# Editing a minibinder against a bacterial rhodanese-like protein

A glutamate on a loop near the C-terminus stood out in this site, far along the chain from the aspartates that supplied most of its other negative charges. It belonged to the target, a bacterial rhodanese-like domain-containing protein.

Target sequence: MAETISRQELQEAISAGDVIVVETLRAEHFQQGHLPGAIHIQYEAIADRAGELLPDKDAQIVTYCSNTACRNCEIAANQLAAMGYTNVRKYAEGKQDWEEAGLPLEVPAAVKEATR

Starting minibinder, 73 residues: GLSEEEKRAIRRRIRAEMKRIIRRFFEEHGLPPHYIGRVYAPANIELAKLEPEEYAEFLRGLSERLRRALLPQ

The predicted pose of the binder on its target:
């Protein structure tokens, strides 16, 4: 059973660099905007790709998807736990809640501007 | 050699130091802190490819690699 993380705690963890945030939606949703620092692993791909993309099974990992009606992040979190990941939570309110709170999404162009 | 438990403990310490280096770099250069994870995640993948004997050199070179990737010039 995946525990949840609040938006406020997730913001703090992201800013501190204390969490790996995983968007579990399809690639086009990720490319349109994702939580700051998030990596992309579709929930169907967790079993095949987590060993490479999440090599630290003790890392703090947060999965998320669109909103509370979307089950992708829970499915992904449960799969990770079954694979031996010890510190996985879900951000159940998802990308919609993040946007409704007025928080920025990361897009590739914004990172290029920051590195100039 | 090292047991798997010993290797895991070493990697935890190395990852903690890597996070501190990245966070300090962002603070010192006025970079947006909410992008720290975007830098940390690929660095963690690179660390996972290394043998423990390579960790110290990886950490020593990290600030310069960040400078080259994230700062002008």

The binder's first helix set basic side chains against target Asp18, Asp56 and Asp58. Its second helix ran from target Pro36 and that glutamate, Glu106, to target Leu53 and Pro55. All structures and binding outcomes here were computed predictions, not measurements. Each trial edited the running best, which was initially the starting design.

## Trial 1: Arg23 to His and Tyr35 to Gln

Binder Arg23 had formed a salt bridge with target Asp18 and a hydrogen bond to the backbone of target Ala16, while binder Tyr35 lay against target Glu106. Were the binder to take on both edits, the predicted result would be about the same binding, so neither was kept.

His23 rested on target Gly17, and Gln35 hydrogen-bonded to target Glu106. The binder shifted, losing its Arg12 salt bridge but gaining hydrogen bonds from its His34 to target Glu106 and its Tyr40 to target Asp56. Gains and losses may have cancelled.

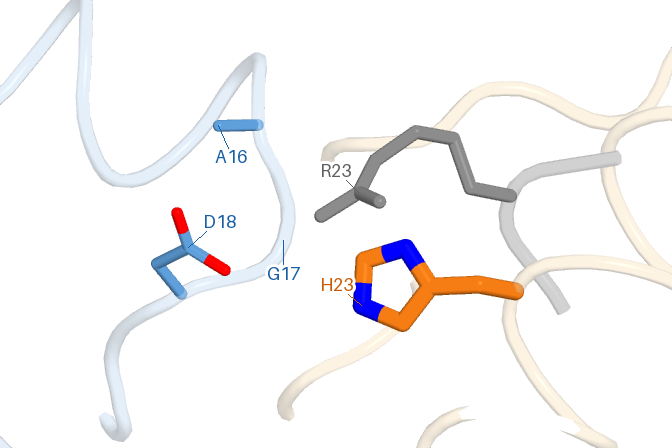
Arg23 to His, with the old side chain in gray, the new one in orange, and target Ala16, Gly17 and Asp18 in blue. Throughout, dashed lines are the polar contacts of just the one model drawn; the discussion ignores those that don't recur across predictions.

## Trial 2: Arg38 to His

Binder Arg38, on the second helix, had touched target Gly37 and Val111 and paired with target Glu106. For histidine here, the predicted direction of binding was downward, and the edit was dropped.

The variant could not be placed reliably on the target. Shorter and mostly uncharged, histidine probably could not replace arginine's reach toward the glutamate.

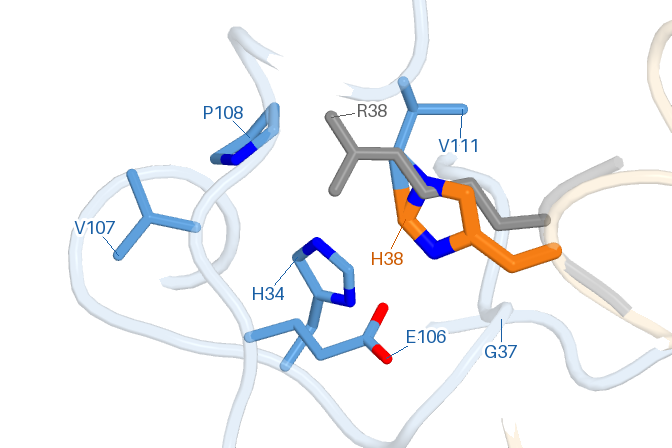
Arg38 to His, with target Gly37, Glu106 and Val111.

## Trial 3: His34 to Met

Binder His34, early in the second helix, had leaned on target Pro36. When methionine was introduced, predicted binding was essentially unchanged, and the running best stood.

In a shifted pose, Met34 touched target Pro36 and Pro104, and binder Tyr35 also reached target Pro36. Extra nonpolar contact here apparently added little.

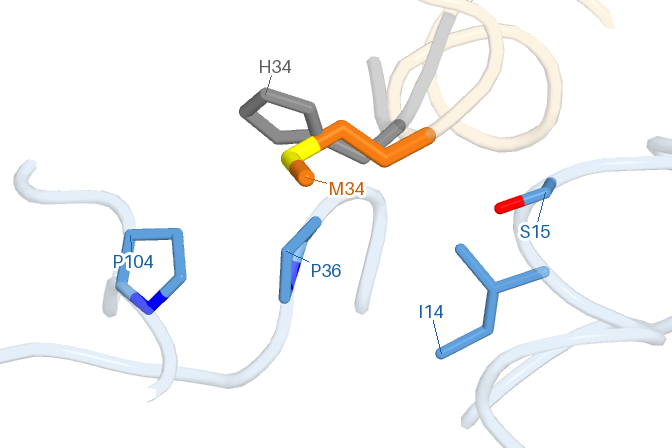
His34 to Met, with target Pro36 and Pro104.

## Trial 4: Tyr40 to Phe

Binder Tyr40, on the second helix, had made no consistent target contact. Relative to the running best, removing its hydroxyl was predicted to disfavor complex formation, so tyrosine stayed.

No dependable pose emerged, and the starting contacts did not explain the loss. The hydrogen bond to target Asp56 in trial 1 suggested one possible role for the hydroxyl.

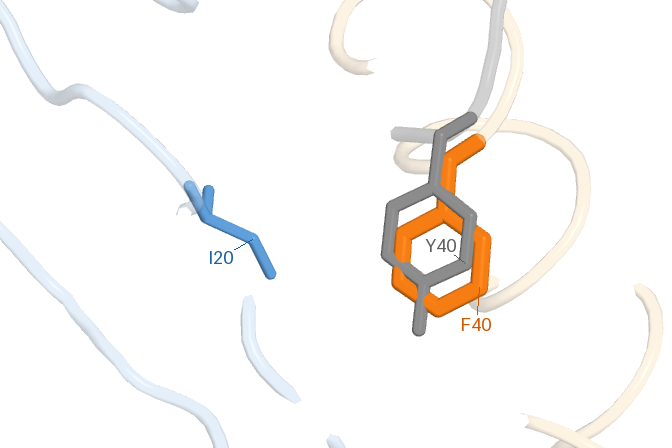
Tyr40 to Phe, with target Ile20.

## Trial 5: Arg12 to Glu and Ala69 to Glu

Binder Arg12, on the first helix, had paired with target Asp58, whereas binder Ala69, on the third, had no lasting target contact. Were the binder to take on both glutamates, the expected result would be a loss of binding. Both were discarded.

The pose became uncertain. Added negative charge plausibly suited this acidic site poorly, though neither edit was tested alone.

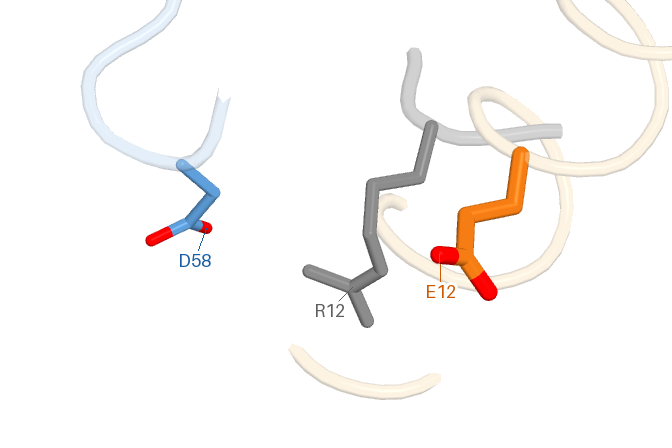
Arg12 to Glu, with target Asp58.

## Trial 6: Arg23 to Ser

Binder Arg23 had linked the first helix to target Asp18 and the backbone of target Ala16. With serine, predicted binding moved downward, and arginine was retained.

No convincing complex was found. Serine was probably too short to reach this part of the target. The larger histidine of trial 1 had still touched it, although a second edit was present there.

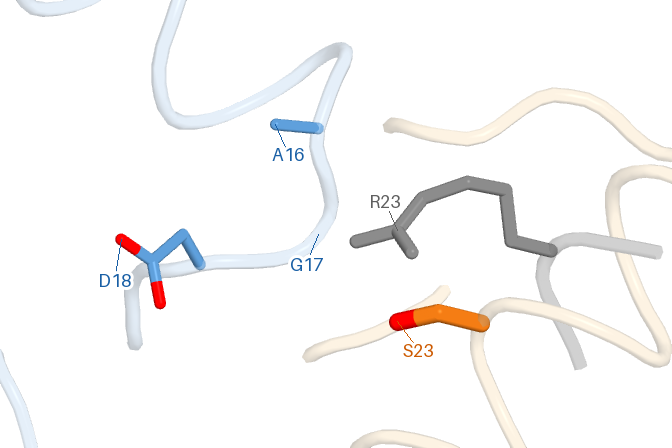
Arg23 to Ser, with target Ala16, Gly17 and Asp18.

## Trial 7: Ile36 to Tyr and Ile45 to Leu

On the binder's second helix, Ile36 had sat against target Gly17 and Ile45 against target Leu53. When both edits were introduced, modelled binding was weakened, and neither was carried forward.

The binder's placement was unresolved. These contacts may have depended on isoleucine's shape, but either edit could have caused the loss.

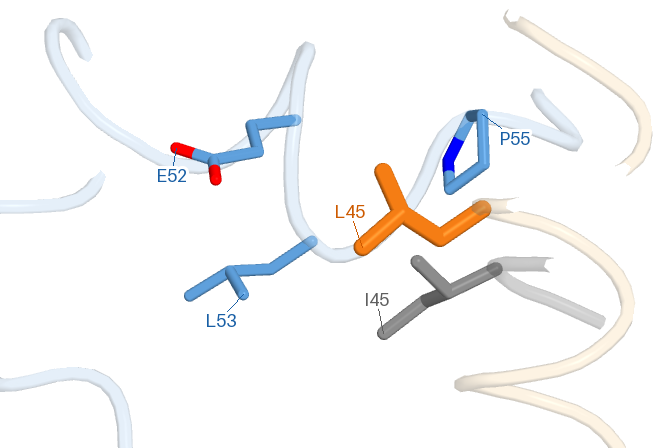
Ile45 to Leu, with target Glu52, Leu53 and Pro55.

## Trial 8: Arg15 to Met

Binder Arg15, on the first helix, had lain against target Asp56 in a salt bridge. Relative to the running best, methionine seemed in the prediction to disfavor complex formation, and it was set aside.

The variant had no trustworthy pose. Methionine is long but offers a carboxylate neither charge nor hydrogen bonds, which likely mattered.

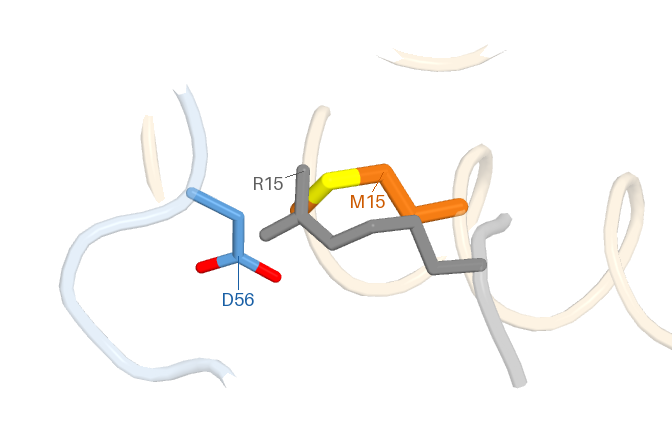
Arg15 to Met, with target Asp56.

## Trial 9: Arg12 to Gly and Tyr35 to His

Binder Arg12 had paired with target Asp58, and binder Tyr35 had rested on target Glu106. Were both edits made, the computed result would be weaker binding, so the starting design remained the running best.

No clear pose was obtained. Glycine may have loosened the first helix, or histidine may have covered the glutamate less well; the two effects could not be separated.

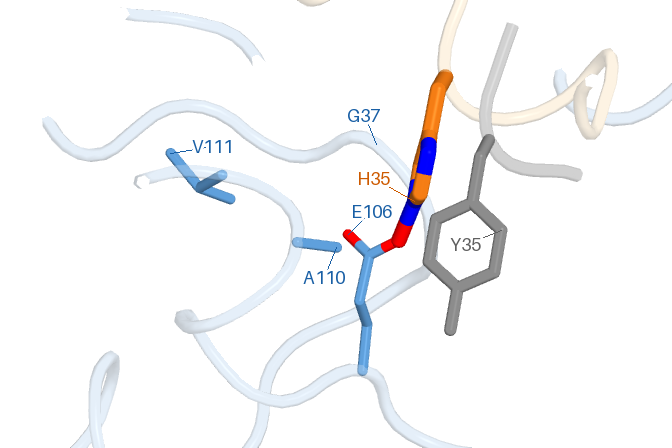
Tyr35 to His, with target Gly37, Glu106 and Val111.

## Trial 10: Ala41 to Asn

Binder Ala41, midway along the second helix, had only grazed target Ile39. For asparagine, the predicted direction of binding was upward, and this variant became the running best.

Asn41 met target Ile20 and hydrogen-bonded to the backbone of target Leu53. The pose shifted, bringing binder Pro33, His34 and Tyr40 against target Ser15, Ile14 and Ile20, respectively. Binder Lys19 lost its salt bridge to target Asp18, and binder Ala48 eased off target Pro55. The small amide probably helped by reaching a backbone group that alanine's methyl could not bond with.

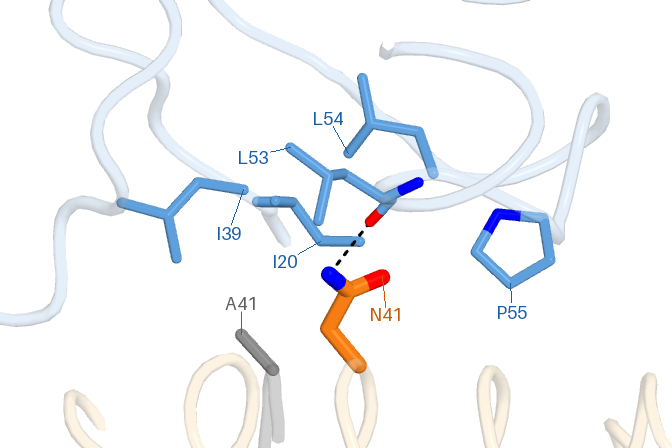
Ala41 to Asn, with target Ile20, Ile39 and Leu53.

## Trial 11: Arg15 to Lys

In the running best, now carrying Asn41, binder Arg15 still paired with target Asp56. When lysine was introduced, predicted binding was weakened, and the edit was dropped.

The binding arrangement was uncertain. Positive charge alone was apparently insufficient, perhaps because lysine lacks arginine's flat array of hydrogen-bond donors.

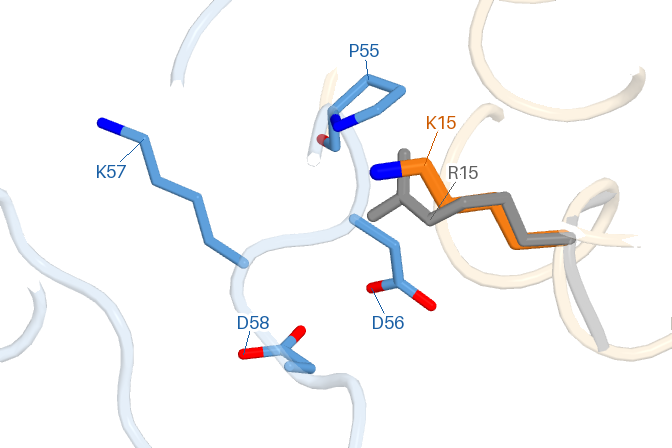
Arg15 to Lys, laid onto the earlier design's pose, with target Asp56 and Asp58.

## Trial 12: Arg15 to Asn

This edit replaced the same partner of target Asp56 with a short, neutral amide. Relative to the running best, it seemed to leave modelled complex formation about the same, and arginine stayed.

Asn15 touched and hydrogen-bonded to target Asp56, while binder Arg8 gained a salt bridge to target Asp58. Taken with methionine and lysine, this suggested that a well-placed hydrogen bond mattered more here than charge, although the new salt bridge may have compensated.

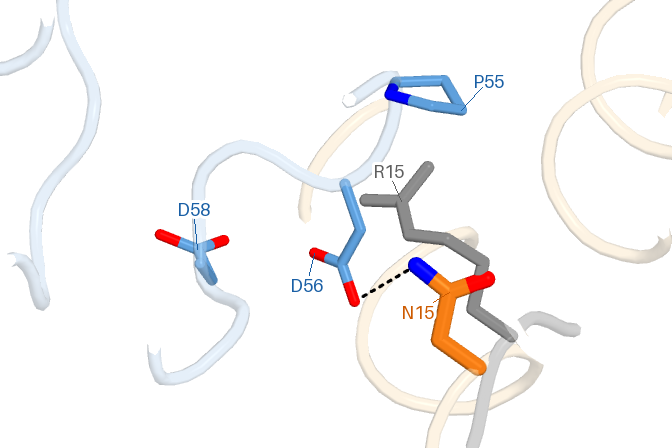
Arg15 to Asn, with target Pro55, Asp56 and Asp58.

## Trial 13: Asn41 to Trp

Binder Asn41 had contacted target Ile20 and the backbone of target Leu53. Were the binder to take on tryptophan, the predicted result would be a loss of binding, so asparagine was kept.

The variant found no settled position. The large ring probably did not fit, and was unlikely to reproduce the backbone hydrogen bond.

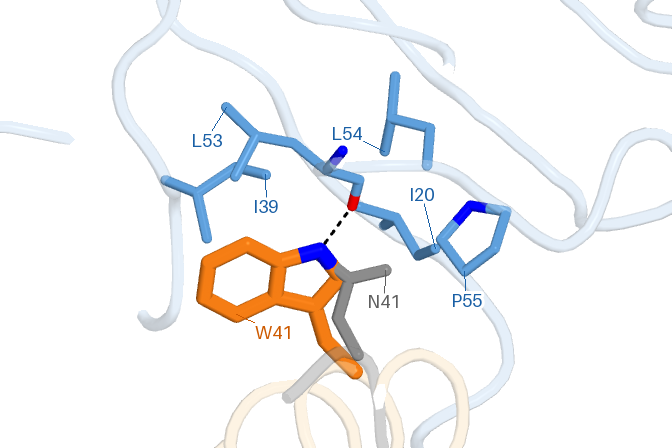
Asn41 to Trp, with target Ile20, Ile39 and Leu53.

## Trial 14: Arg38 to Asn and Pro42 to Tyr

Binder Arg38 had touched target Gly37 and paired with target Glu106. Binder Pro42, a helical turn away, had no regular target contact. With both edits, predicted binding moved sharply upward, and the pair entered the running best.

Asn38 hydrogen-bonded to the backbone of target Gly37 and touched target Ile39, which Tyr42 merely brushed. These contacts hardly explained so large a gain. Proline lacks the backbone NH that helices use for hydrogen bonding, so replacing it may have steadied the second helix, but this trial alone could not assign credit.

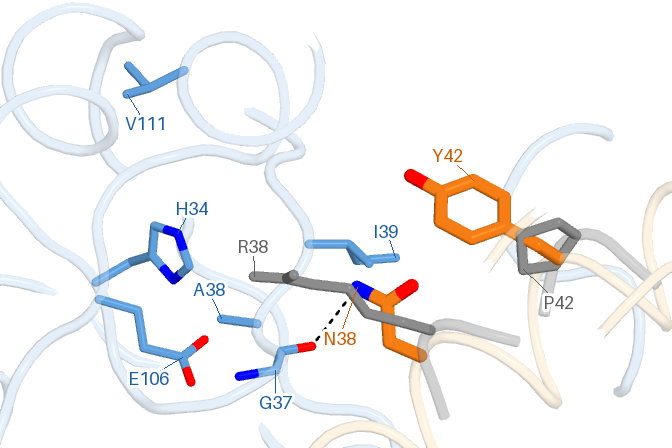
Arg38 to Asn and Pro42 to Tyr, with target Gly37, Ile39 and Glu106.

## Trial 15: Asn38 to Arg

Binder Asn38 had engaged target Gly37 and Ile39. When arginine was reintroduced, with Tyr42 retained, predicted binding improved, giving a new running best.

Arg38 touched both residues, hydrogen-bonded to the backbone of target Ala38 and restored the salt bridge to target Glu106, while binder His34 lost its hydrogen bond to that glutamate. Length and charge likely gave arginine its advantage. This design differed from that of trial 10 only by Pro42 to Tyr, which isolated that edit as the source of the large predicted gain.

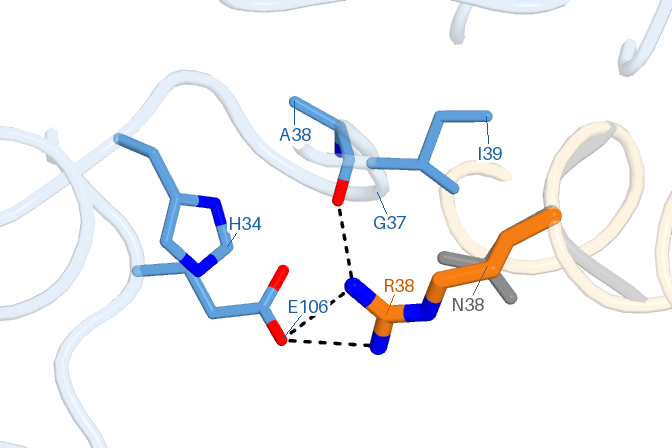
Asn38 to Arg, with target Gly37, Ala38, Ile39 and Glu106.

## Trial 16: Asn44 to Tyr and Ala48 to Ser

Late in the second helix, binder Asn44 had rested on target Pro55, which binder Ala48 only skimmed. Relative to the running best, the edits were predicted to disfavor complex formation strongly, and both were discarded.

Tyr44 reached target Pro55 and Asp56, and Ser48 stayed marginal. Binder Arg15 and Tyr35 gained polar contacts with target Asp58 and Glu106, respectively. The contacts did not account for the loss.

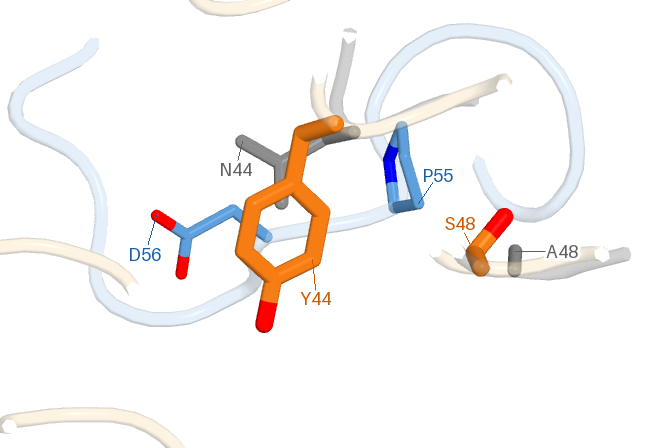
Asn44 to Tyr and Ala48 to Ser, with target Pro55 and Asp56.

## Trial 17: Arg38 to Ser and Asn41 to Pro

Binder Arg38 had held target Gly37, Ala38, Ile39 and Glu106, and binder Asn41 had held target Ile20 and Leu53. Were the binder to take on both edits, the expected result would be a large loss of binding. Neither was kept.

No reliable complex emerged. Serine could not form the salt bridge, and proline lacked the side-chain amide and may have distorted the helix. Each edit's share was unknown.

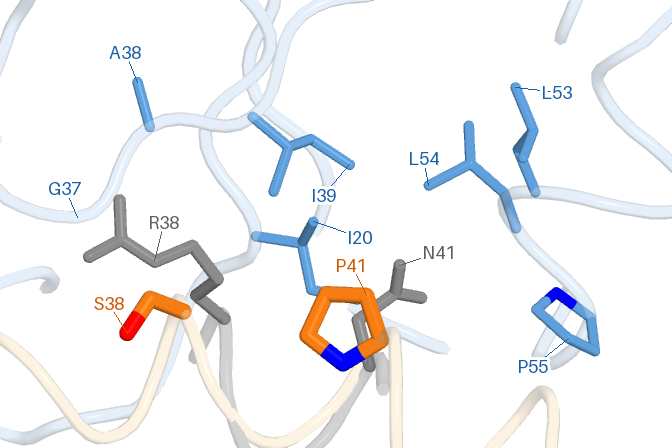
Arg38 to Ser and Asn41 to Pro, laid onto the earlier design's pose, with target Ile20, Gly37, Ile39 and Leu53.

## Trial 18: His34 to Leu and Asn44 to Trp

Binder His34 had touched target Pro36, and binder Asn44 had touched target Pro55. For this pair, the computed direction of binding was downward, and the running best stood.

Both contacts persisted, with Leu34 adding target Ile14 and Trp44 adding target Asp56. As in trial 16, an aromatic ring may have screened that aspartate from water, but neither trial isolated the effect.

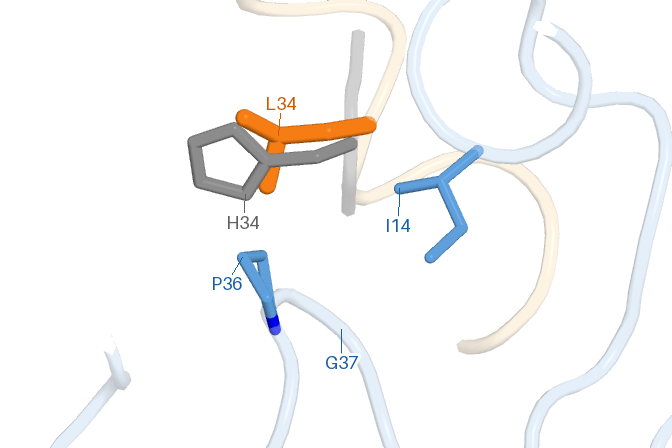
His34 to Leu, with target Ile14, Pro36 and Gly37.

## Trial 19: Gly37 to Thr

Binder Gly37, on the second helix, had lightly touched target Gly17, Val19 and Ile20. When threonine was introduced, predicted binding was greatly weakened, and glycine stayed.

Thr37 pressed against target Gly17 through Ile20 and hydrogen-bonded to the backbone of target Val19, while binder Pro33 left target Ser15. Despite the added contacts, a branched side chain may have crowded a spot where the helix needed to lie close.

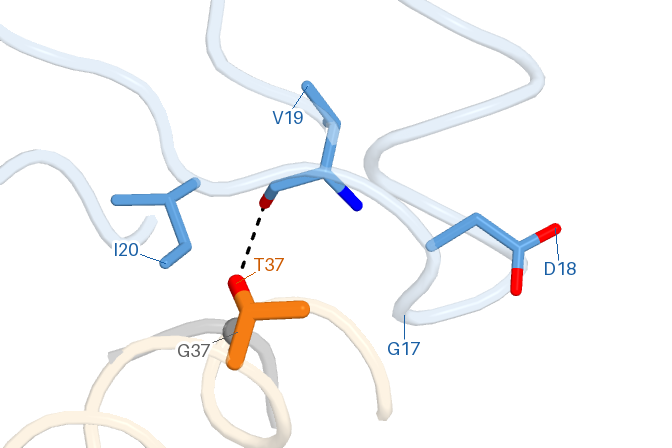
Gly37 to Thr, with target Gly17, Asp18, Val19 and Ile20.

## The resulting design: Ala41 to Asn and Pro42 to Tyr

The overall best was the design from trial 15. It differed from the start by these two edits and was predicted to bind far better, with a confidently modelled interface.

Final sequence: GLSEEEKRAIRRRIRAEMKRIIRRFFEEHGLPPHYIGRVYNYANIELAKLEPEEYAEFLRGLSERLRRALLPQ

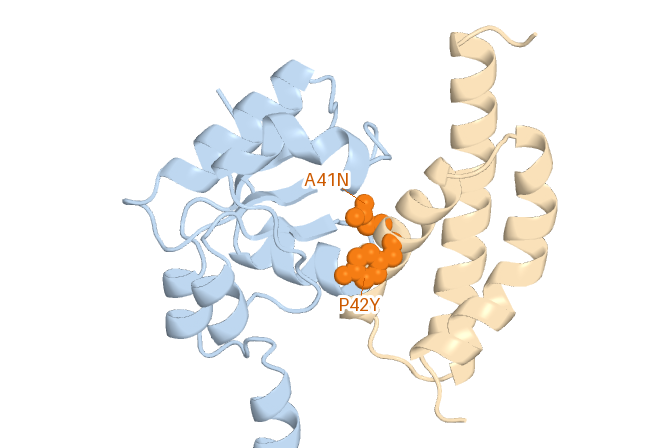
The final complex, with the target in pale blue, the binder in pale orange, and binder Asn41 and Tyr42 as orange spheres.

## What the predictions favored

The predictions favored polar partners for the target's acidic loops: binder Arg15 for target Asp56, binder Arg23 for target Asp18, and binder Arg38 for target Glu106. The latter two arginines also bonded to the target's backbone. At binder position 15, asparagine was tolerated, whereas lysine and methionine were not.

Along the binder's second helix, they favored glycine at 37, a small amide at 41 to reach the backbone of target Leu53, and tyrosine at 40, which ultimately hydrogen-bonded to target Asp56. Tyrosine was strongly preferred to proline at 42, possibly for the helix's sake. Binder Ile36 and Ile45 supplied nonpolar contact, and binder position 34 accepted histidine or methionine.

The predictions argued against serine at binder position 23, threonine at 37, histidine at 38, phenylalanine at 40 and tryptophan at 41. Paired edits also cast doubt on added glutamates and on aromatic rings at binder position 44. Several variants gained contacts while losing predicted binding, so fit and well-placed hydrogen bonds appeared to matter more than added bulk.